Engineer: What chemical problem does this site pose for a binder?

Analyst: It is mixed. Leucines and valines form a greasy surface that wants apolar partners, but aspartates and glutamates sit among them and call for positive charge. A binder has to bury the first without leaving the second unanswered. The target is a DUF4258 domain-containing protein from unclassified Nitrospira, and the binder is a 77-residue minibinder. Every gain, loss or null effect discussed here is a computed estimate, not a measurement.

Engineer: These are the two starting sequences.

Target: MVRCDQESDEGKNPPALSVTDISALARAVLEGSCSLIPTDHFKKRSRERDFSVQDALEVFHTGTVSSAPIWNDKTKSWNYDIAGIDLNGDELTVRVAPSKQGLVLVTAF

Starting binder, the first baseline: VSDLDDYPLDALSEDERRAVRENLRRVRELRRRRPGRSPIRIFKAVRDEAWDEGGGNVRVFLAAKRLFLEELRRRRQ

Computed backbone of the complex, before any changes:
């Protein structure tokens, strides 16, 4: 069904994953069952704002999906926000996108 | 210290256990050289470098984090 979303409905978006599906993917990352892929943008932002991939993993451990799915026109994919607590105990929201290998770290705030 | 022998270090491969110990050794070394810097920031820097070198291993991260936080708690009390 990888092609159910292409041009057949005039550029309509594929169905978003459920909150339960995203939560399961975040758990799978924590268990080592799938990959976590930081973008170069995420890495640059993390240095500027004093968070890291390590804080994102902590947010997956402590947090929950906090937003409706967010359509990203550039990547033609749904993004999701996971809000939780970082290693310092501060609130952090991490935006992720599912991929075939696991979860892509898009940004955090 | 010996209480950590029952920790899931035994569930890790030898290479993974070596990586965890190396991460913690580097953290301790940097803490001595930079006593004013936040221990958590030092831990994140060591782990970020390790992640970039090897593409990341979440099992090593989880074990190193748990041992680091326990060590940090002991020193505060």
């Amino acid at each position: 069904m990888v092609r159910c979303d292409q041009e057949s409905d005039e550029g309509k978006n594929p169905p978003a994953l459920s909150v339960t599906d995203i939560s399961a993917l975040a758990r799978a990352v924590l268990e080592g069952s799938c990959s976590l892929i930081p973008t170069d943008h995420f890495k640059k932002r993390s240095r500027e704002r004093d968070f890291s991939v390590q804080d994102a993993l902590e947010v997956f451990h402590t947090g929950t999906v906090s937003s409706a799915p967010i359509w990203n026109d550039k990547t033609k994919s749904w993004n999701y926000d996971i809000a939780g607590i970082d290693l310092n105990g501060d609130e952090l929201t991490v935006r992720v996108a599912p991929s075939k290998q696991g979860l892509v770290l898009v940004t955090a705030f | 210290v010996s209480d950590l022998d029952d920790y899931p270090l035994d569930a890790l491969s030898e290479d993974e256990r070596r990586a965890v110990r190396e991460n913690l050794r580097r953290v301790r070394e940097l803490r001595r050289r930079r006593p004013g810097r936040s221990p958590i920031r030092i831990f994140k820097a060591v782990r970020d470098e390790a992640w970039d070198e090897g593409g990341g291993n979440v099992r090593v991260f989880l074990a190193a984090k748990r041992l680091f936080l326990e060590e940090l708690r002991r020193r505060r009390q």

Analyst: In the modelled complex, helices 2 and 3 of the binder do the work. On helix 2, I40 touches the target's L87 and N88, R41 pairs with D50, K44 pairs with D55, and W51 covers L36, V53 and L57. On helix 3, V58 meets L30, F61 meets Q54 and L57, and K65 pairs with E58.

Engineer: Suppose I40->L + V58->H + F61->W were present. Would this binder be predicted to become a poorer binder of the target?

Analyst: Yes, a far poorer one. Before the substitutions, all three side chains lie against the target: I40 on L87 and N88, V58 on L30, F61 on Q54 and L57. The mutant has no dependable predicted placement, so its new contacts can't be read. One plausible factor is V58->H, which puts a polar ring against an apolar leucine, but the three substitutions can't be separated. The baseline stays.

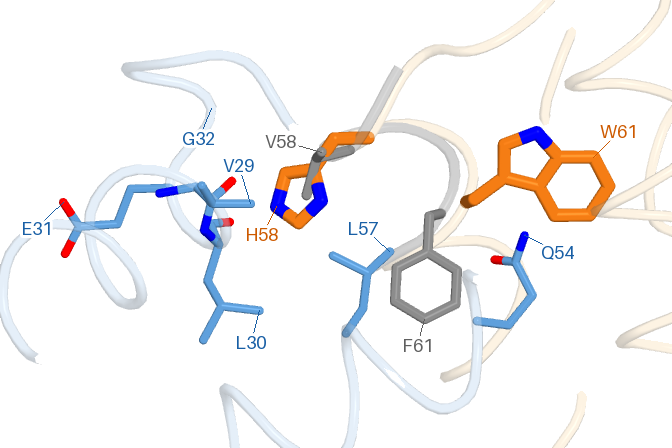
Close-up of V58->H and F61->W, with the mutant laid onto the earlier pose: old side chains gray, new ones orange, and target residues V29, L30, E31, G32, Q54 and L57 blue. These views use one predicted model apiece and draw its polar contacts as dashes; the text counts only contacts that most of the models share.

Engineer: Tighter or looser predicted binding after L62->H?

Analyst: Looser, by a wide margin. L62, on helix 3, only grazes the target's L30 in the baseline, yet this single substitution is enough to cost the model its trusted pose. Histidine is more polar than leucine, which probably suits this greasy neighborhood badly. The baseline is unchanged.

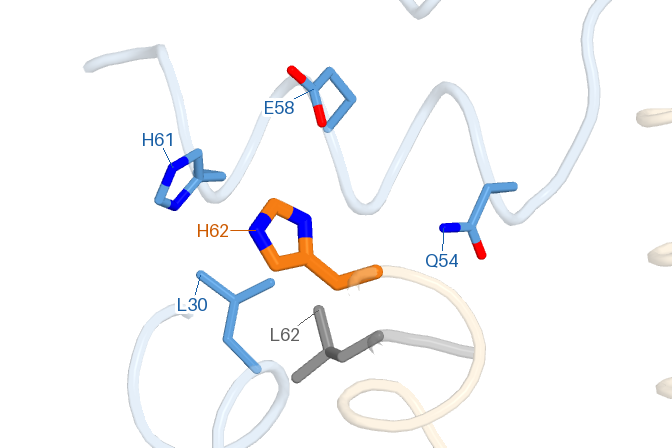
Close-up of L62->H near target residues L30, Q54, E58 and H61.

Engineer: In a hypothetical where the baseline acquires I40->H + K44->T + F61->Y, which direction would predicted binding move?

Analyst: Downward, most likely, and far. K44 is the busiest of the three: its side chain hydrogen-bonds to the backbone of the target's D50, forms a salt bridge with D55, and also lies against Q54 and L87. Threonine has no charge to offer D55, which may well contribute. I40 and F61 change too, and the mutant's placement is too uncertain to divide the blame. The baseline holds.

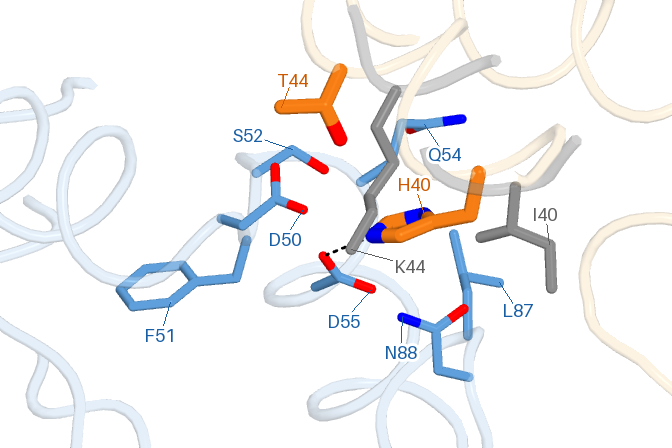
Close-up of I40->H and K44->T near target residues D50, F51, S52, Q54, D55, L87 and N88.

Engineer: Suppose K44->E + R47->Y + V58->T were present. Would the predictions make this a poorer binder?

Analyst: Yes, a much poorer one. K44->E turns a positive partner for the target's D55 into a negative one, so repulsion is a likely part of the loss. R47 had rested on Q54 and V58 on L30, and both of those change as well. With no reliable pose for the mutant, their shares stay unknown, and the baseline is kept.

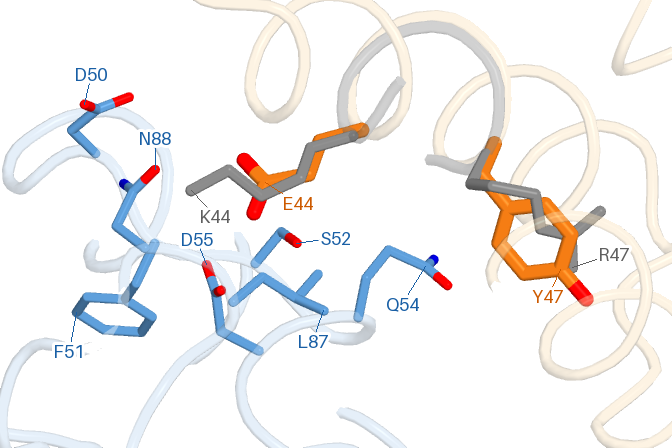
Close-up of K44->E and R47->Y, with the mutant laid onto the earlier pose, near target residues D50, F51, S52, Q54, D55, L87 and N88.

Engineer: Tighter or looser predicted binding after K44->D?

Analyst: Looser, and severely so. Here the substitution stands alone, so the predicted loss belongs to position 44. Aspartate would set a negative charge where lysine had paired with the target's D55, and like charges repel; that is the likeliest reading, though the mutant again lacks a pose worth interpreting. The baseline remains.

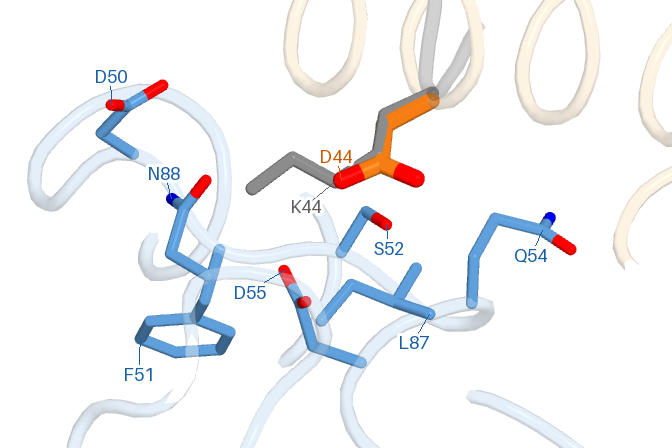
Close-up of K44->D, with the mutant laid onto the earlier pose, near target residues D50, F51, S52, Q54, D55, L87 and N88.

Engineer: If the baseline acquires D52->E + F61->Y + K65->R, which way would predicted binding move?

Analyst: Downward, most likely, by a large amount. This one is harder to explain. D52 pairs with the target's K43 and K65 with E58, and both substitutions preserve the charge. F61->Y adds a hydroxyl to a ring that lies on Q54 and L57, which might be unwelcome there. The contacts don't settle it, because the mutant has no trustworthy placement. The baseline stands.

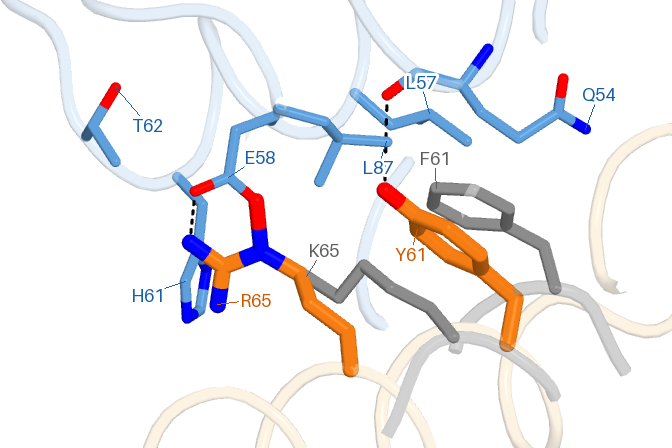
Close-up of F61->Y and K65->R near target residues Q54, L57, E58, H61, T62 and L87.

Engineer: Suppose Y7->F + R47->S + V58->A were present. Would this be predicted to be a poorer binder of the target?

Analyst: No, a far better one. Y7 sits in a loop with no steady target contact, before or after. S47 still lies on the target's Q54 and adds a hydrogen bond to it. A58 now touches V29 and L57 as well as L30, perhaps because a smaller side chain lets the helix sit closer. There are costs: I40 leaves L87, F61 leaves L57, and D48 gives up its hydrogen bond to Q54. No single substitution can claim the gain, but all three carry forward in a new baseline.

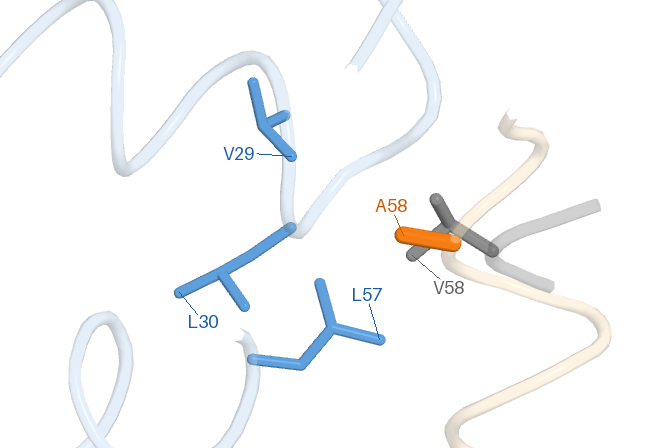
Close-up of V58->A near target residues V29, L30 and L57.

Engineer: Tighter or looser predicted binding after A58->F?

Analyst: Looser, drastically. This time the pose is readable. F58 reaches the target's V29, L36 and L57 but loses L30. Around it, W51 comes off L36, and D48 loses both its contact with S52 and its hydrogen bond to the backbone of V53. I40 and F43 gain L87, and K65 gains Q54, without making up the difference. The ring is probably too bulky for this spot and displaces its neighbors. The baseline keeps A58.

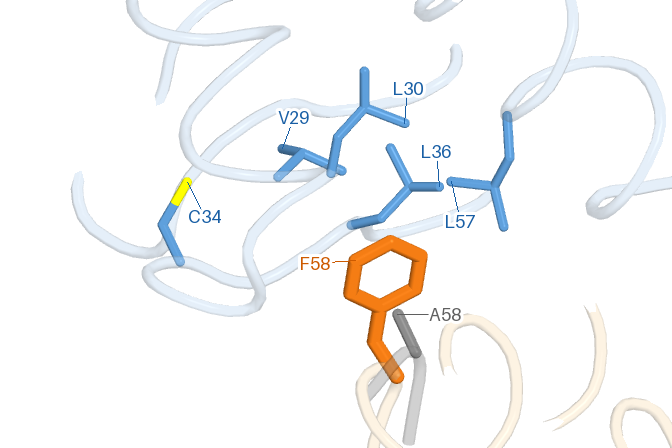
Close-up of A58->F, with the old binder laid onto the new pose, near target residues V29, L30, C34, L36 and L57.

Engineer: In a hypothetical where the baseline acquires D48->G + K65->R + L69->F, which direction would predicted binding move?

Analyst: Upward, most likely, by a clear step. G48 gives up D48's contact with the target's S52 and its hydrogen bond to the V53 backbone. R65 keeps the salt bridge with E58 but leaves L87, while F69, where leucine had no steady contact, now covers L87. I40 returns to L87 and N88, and F61 to L57. The added apolar cover over L87 is a reasonable explanation, though the three substitutions are not separated. K65->R also appeared in the failed mutant with D52->E and F61->Y, so its effect may depend on its company. All three join the baseline.

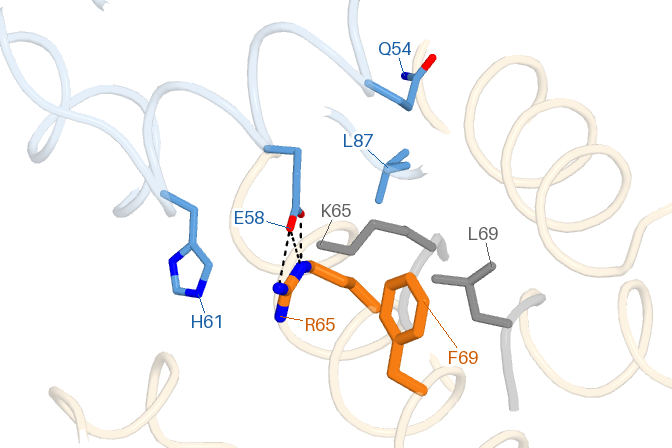
Close-up of K65->R and L69->F near target residues Q54, E58, H61 and L87.

Engineer: Suppose S47->V + W51->F + A58->G were present. Would this binder be expected to become a poorer one?

Analyst: Yes, a poorer one, though the predicted drop is not among the largest. V47 still rests on the target's Q54. F51 keeps V53 and L57 but loses L36, and G58 only brushes V29 and L30. A backbone hydrogen bond between R59 and L30 appears, and F61 gains E58. Less apolar side chain at 51 and 58 probably means less buried surface, but the shares can't be assigned. The baseline stays.

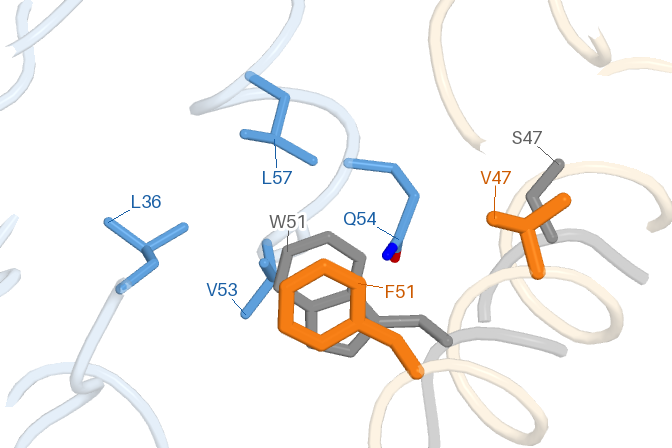
Close-up of S47->V and W51->F near target residues L36, V53, Q54 and L57.

Engineer: Tighter or looser predicted binding after K44->R + R59->Y + F61->W?

Analyst: Looser, by a large margin. K44 pairs with the target's D55, R59 lies against E31 and G32, and F61 covers Q54, L57 and L87. K44->R keeps its positive charge, whereas R59->Y removes one beside an acid, which may hurt. The mutant has no confident placement to test that against, and F61->W could matter just as much. The baseline is retained.

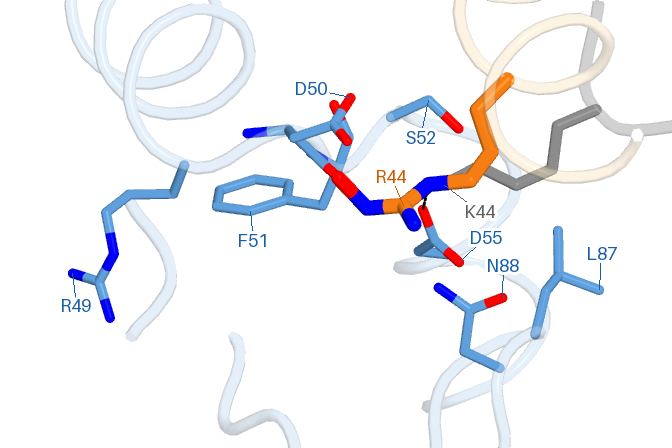
Close-up of K44->R near target residues R49, D50, F51, S52, D55, L87 and N88.

Engineer: If the baseline acquires R41->K + K44->Q + R65->G, where would predicted binding go?

Analyst: Downward, most likely, and steeply. In the baseline these three side chains form salt bridges with the target's D50, D55 and E58 respectively. Lysine at 41 could still answer D50, but glutamine and glycine carry no charge for the other two acids. Losing that pairing is the probable cause, although the model offers no reliable pose to confirm it. The baseline is as before.

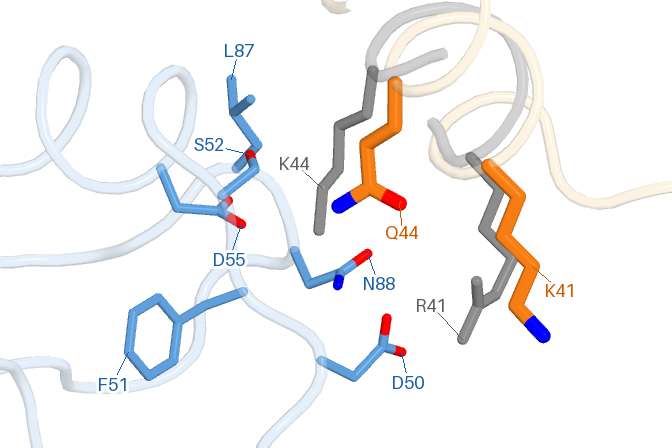
Close-up of R41->K and K44->Q, with the mutant laid onto the earlier pose, near target residues D50, F51, S52, D55, L87 and N88.

Engineer: Suppose K44->Y + S47->N + L62->Y were present. Would a poorer binder be predicted?

Analyst: Yes, a far poorer one. K44 supplies the charge facing the target's D55, S47 rests on Q54, and L62 now lies on L30 and H61. Tyrosine at 44 has no positive charge for D55, a likely contributor. The other two substitutions can't be cleared, since the mutant's pose is not dependable. The baseline doesn't move.

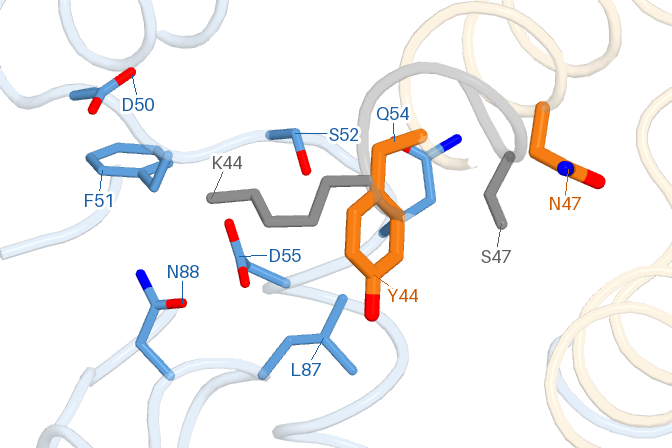
Close-up of K44->Y and S47->N near target residues D50, F51, S52, Q54, D55, L87 and N88.

Engineer: Tighter or looser predicted binding after L4->F?

Analyst: Neither, really. L4 is in a loop and only grazes the target's R27; F4 has no steady contact at all. A side chain with so little to do at the interface probably has little to lose. The baseline keeps L4.

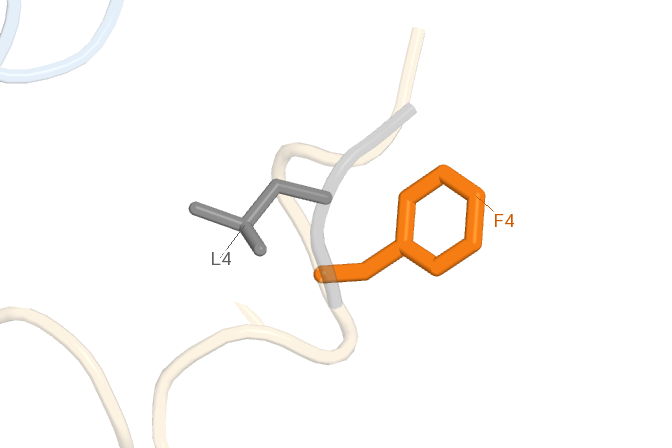
Close-up of L4->F, with the old binder laid onto the new pose and no target residue near enough to be drawn.

Engineer: In a hypothetical where the baseline acquires L62->M, which direction would predicted binding move?

Analyst: Upward, most likely, by a clear margin. The contacts don't show why: leucine and methionine both lie on the target's L30 and H61. Methionine is apolar too, and its flexible chain may simply fit a little better. As the only substitution here, it owns the predicted gain, and M62 enters the baseline.

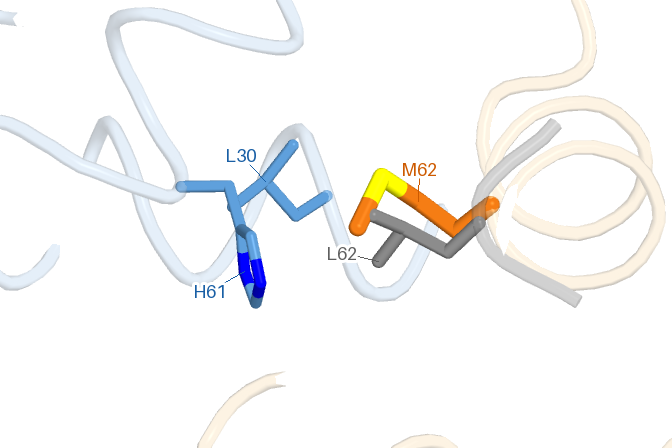
Close-up of L62->M near target residues L30 and H61.

Engineer: Suppose E53->A were present. Would this binder be predicted to become a poorer binder of the target?

Analyst: No, about as good as before. E53 is on helix 2 but has no steady contact with the target, and neither does A53. Removing its charge probably matters little because nothing on the target depends on it. The baseline keeps E53.

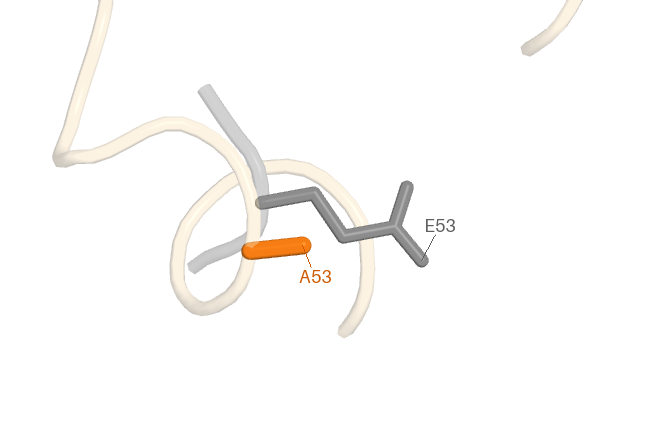
Close-up of E53->A, with no target residue near enough to be drawn.

Engineer: Tighter or looser predicted binding after F61->R + R65->Q + F69->Q?

Analyst: Looser, by a wide margin, and the pose can be read. R61 keeps the target's L57 and hydrogen-bonds to Q54 through its backbone, but loses L87. Q65 swaps the salt bridge with E58 for hydrogen bonds to E58 and Q54, and touches L87. Q69 hardly reaches L87, and W51 comes off L57. F43 gains Q54 and L87, and K44 gains a hydrogen bond to the D50 backbone. New polar contacts probably don't repay the lost aromatic surface and charge pairing, though the shares are unknown. The baseline stays.

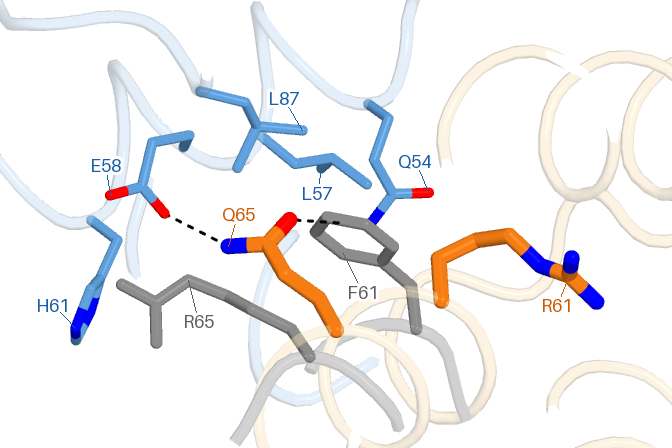
Close-up of F61->R and R65->Q near target residues Q54, L57, E58, H61 and L87.

Engineer: If the baseline acquires D5->E + L24->M + R34->H, which direction would predicted binding move?

Analyst: Probably nowhere; it stays flat. D5 and R34 are in loops and L24 is on helix 1, and none has a steady contact with the target before or after. That distance from the interface likely explains the null result. The baseline is unchanged.

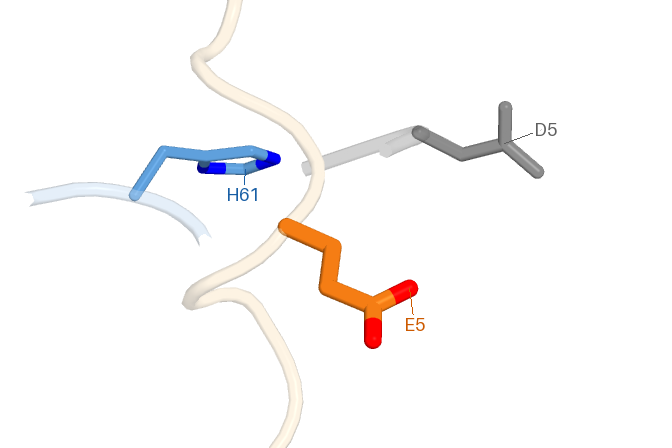
Close-up of D5->E, with the old binder laid onto the new pose, near target residue H61.

Engineer: Which design ends up as the overall best?

Analyst: The baseline that gained M62. Relative to the start it carries Y7->F, R47->S, D48->G, V58->A, L62->M, K65->R and L69->F, and it is predicted to bind far better.

Final binder: VSDLDDFPLDALSEDERRAVRENLRRVRELRRRRPGRSPIRIFKAVSGEAWDEGGGNARVFMAARRLFFEELRRRRQ

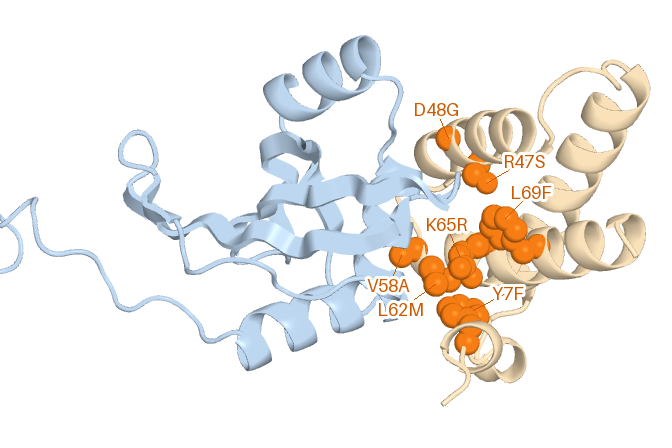
The whole final complex, with the target pale blue, the binder pale orange, and the side chains that differ from the start shown as orange spheres.

Engineer: So what does this target want from a binder?

Analyst: The predictions favor positive charge facing the acids. Lysine at 44, opposite the target's D55, is the firmest case: aspartate alone is ruinous, and every other replacement tried there sits in a failing mutant, even arginine, so charge may not be the whole requirement. Arginine at 41 for D50, at 59 near E31 and at 65 for E58 fits the same pattern, with less certainty because those positions changed only in company.

Between the charges, the predictions favor apolar cover. Position 58 wants something small: alanine came in with a large gain, phenylalanine alone is far worse, and glycine belongs to a weaker mutant. Position 62 wants a flexible apolar chain, with methionine ahead of leucine and histidine strongly disfavored. Phenylalanine at 61 looks hard to replace, since tyrosine, tryptophan and arginine all appear in failing groups. Tryptophan at 51, isoleucine at 40 and phenylalanine at 69 look worth keeping, on similarly shared evidence. Serine suits 47, beside Q54, while glycine at 48 is accepted without a clear reason.

What to avoid is negative charge at 44, bulk at 58 and a polar ring at 62. Changes at 4 and 53, or at 5, 24 and 34 together, are predicted to make little difference, so design effort is better spent on the faces of helices 2 and 3 that meet the target.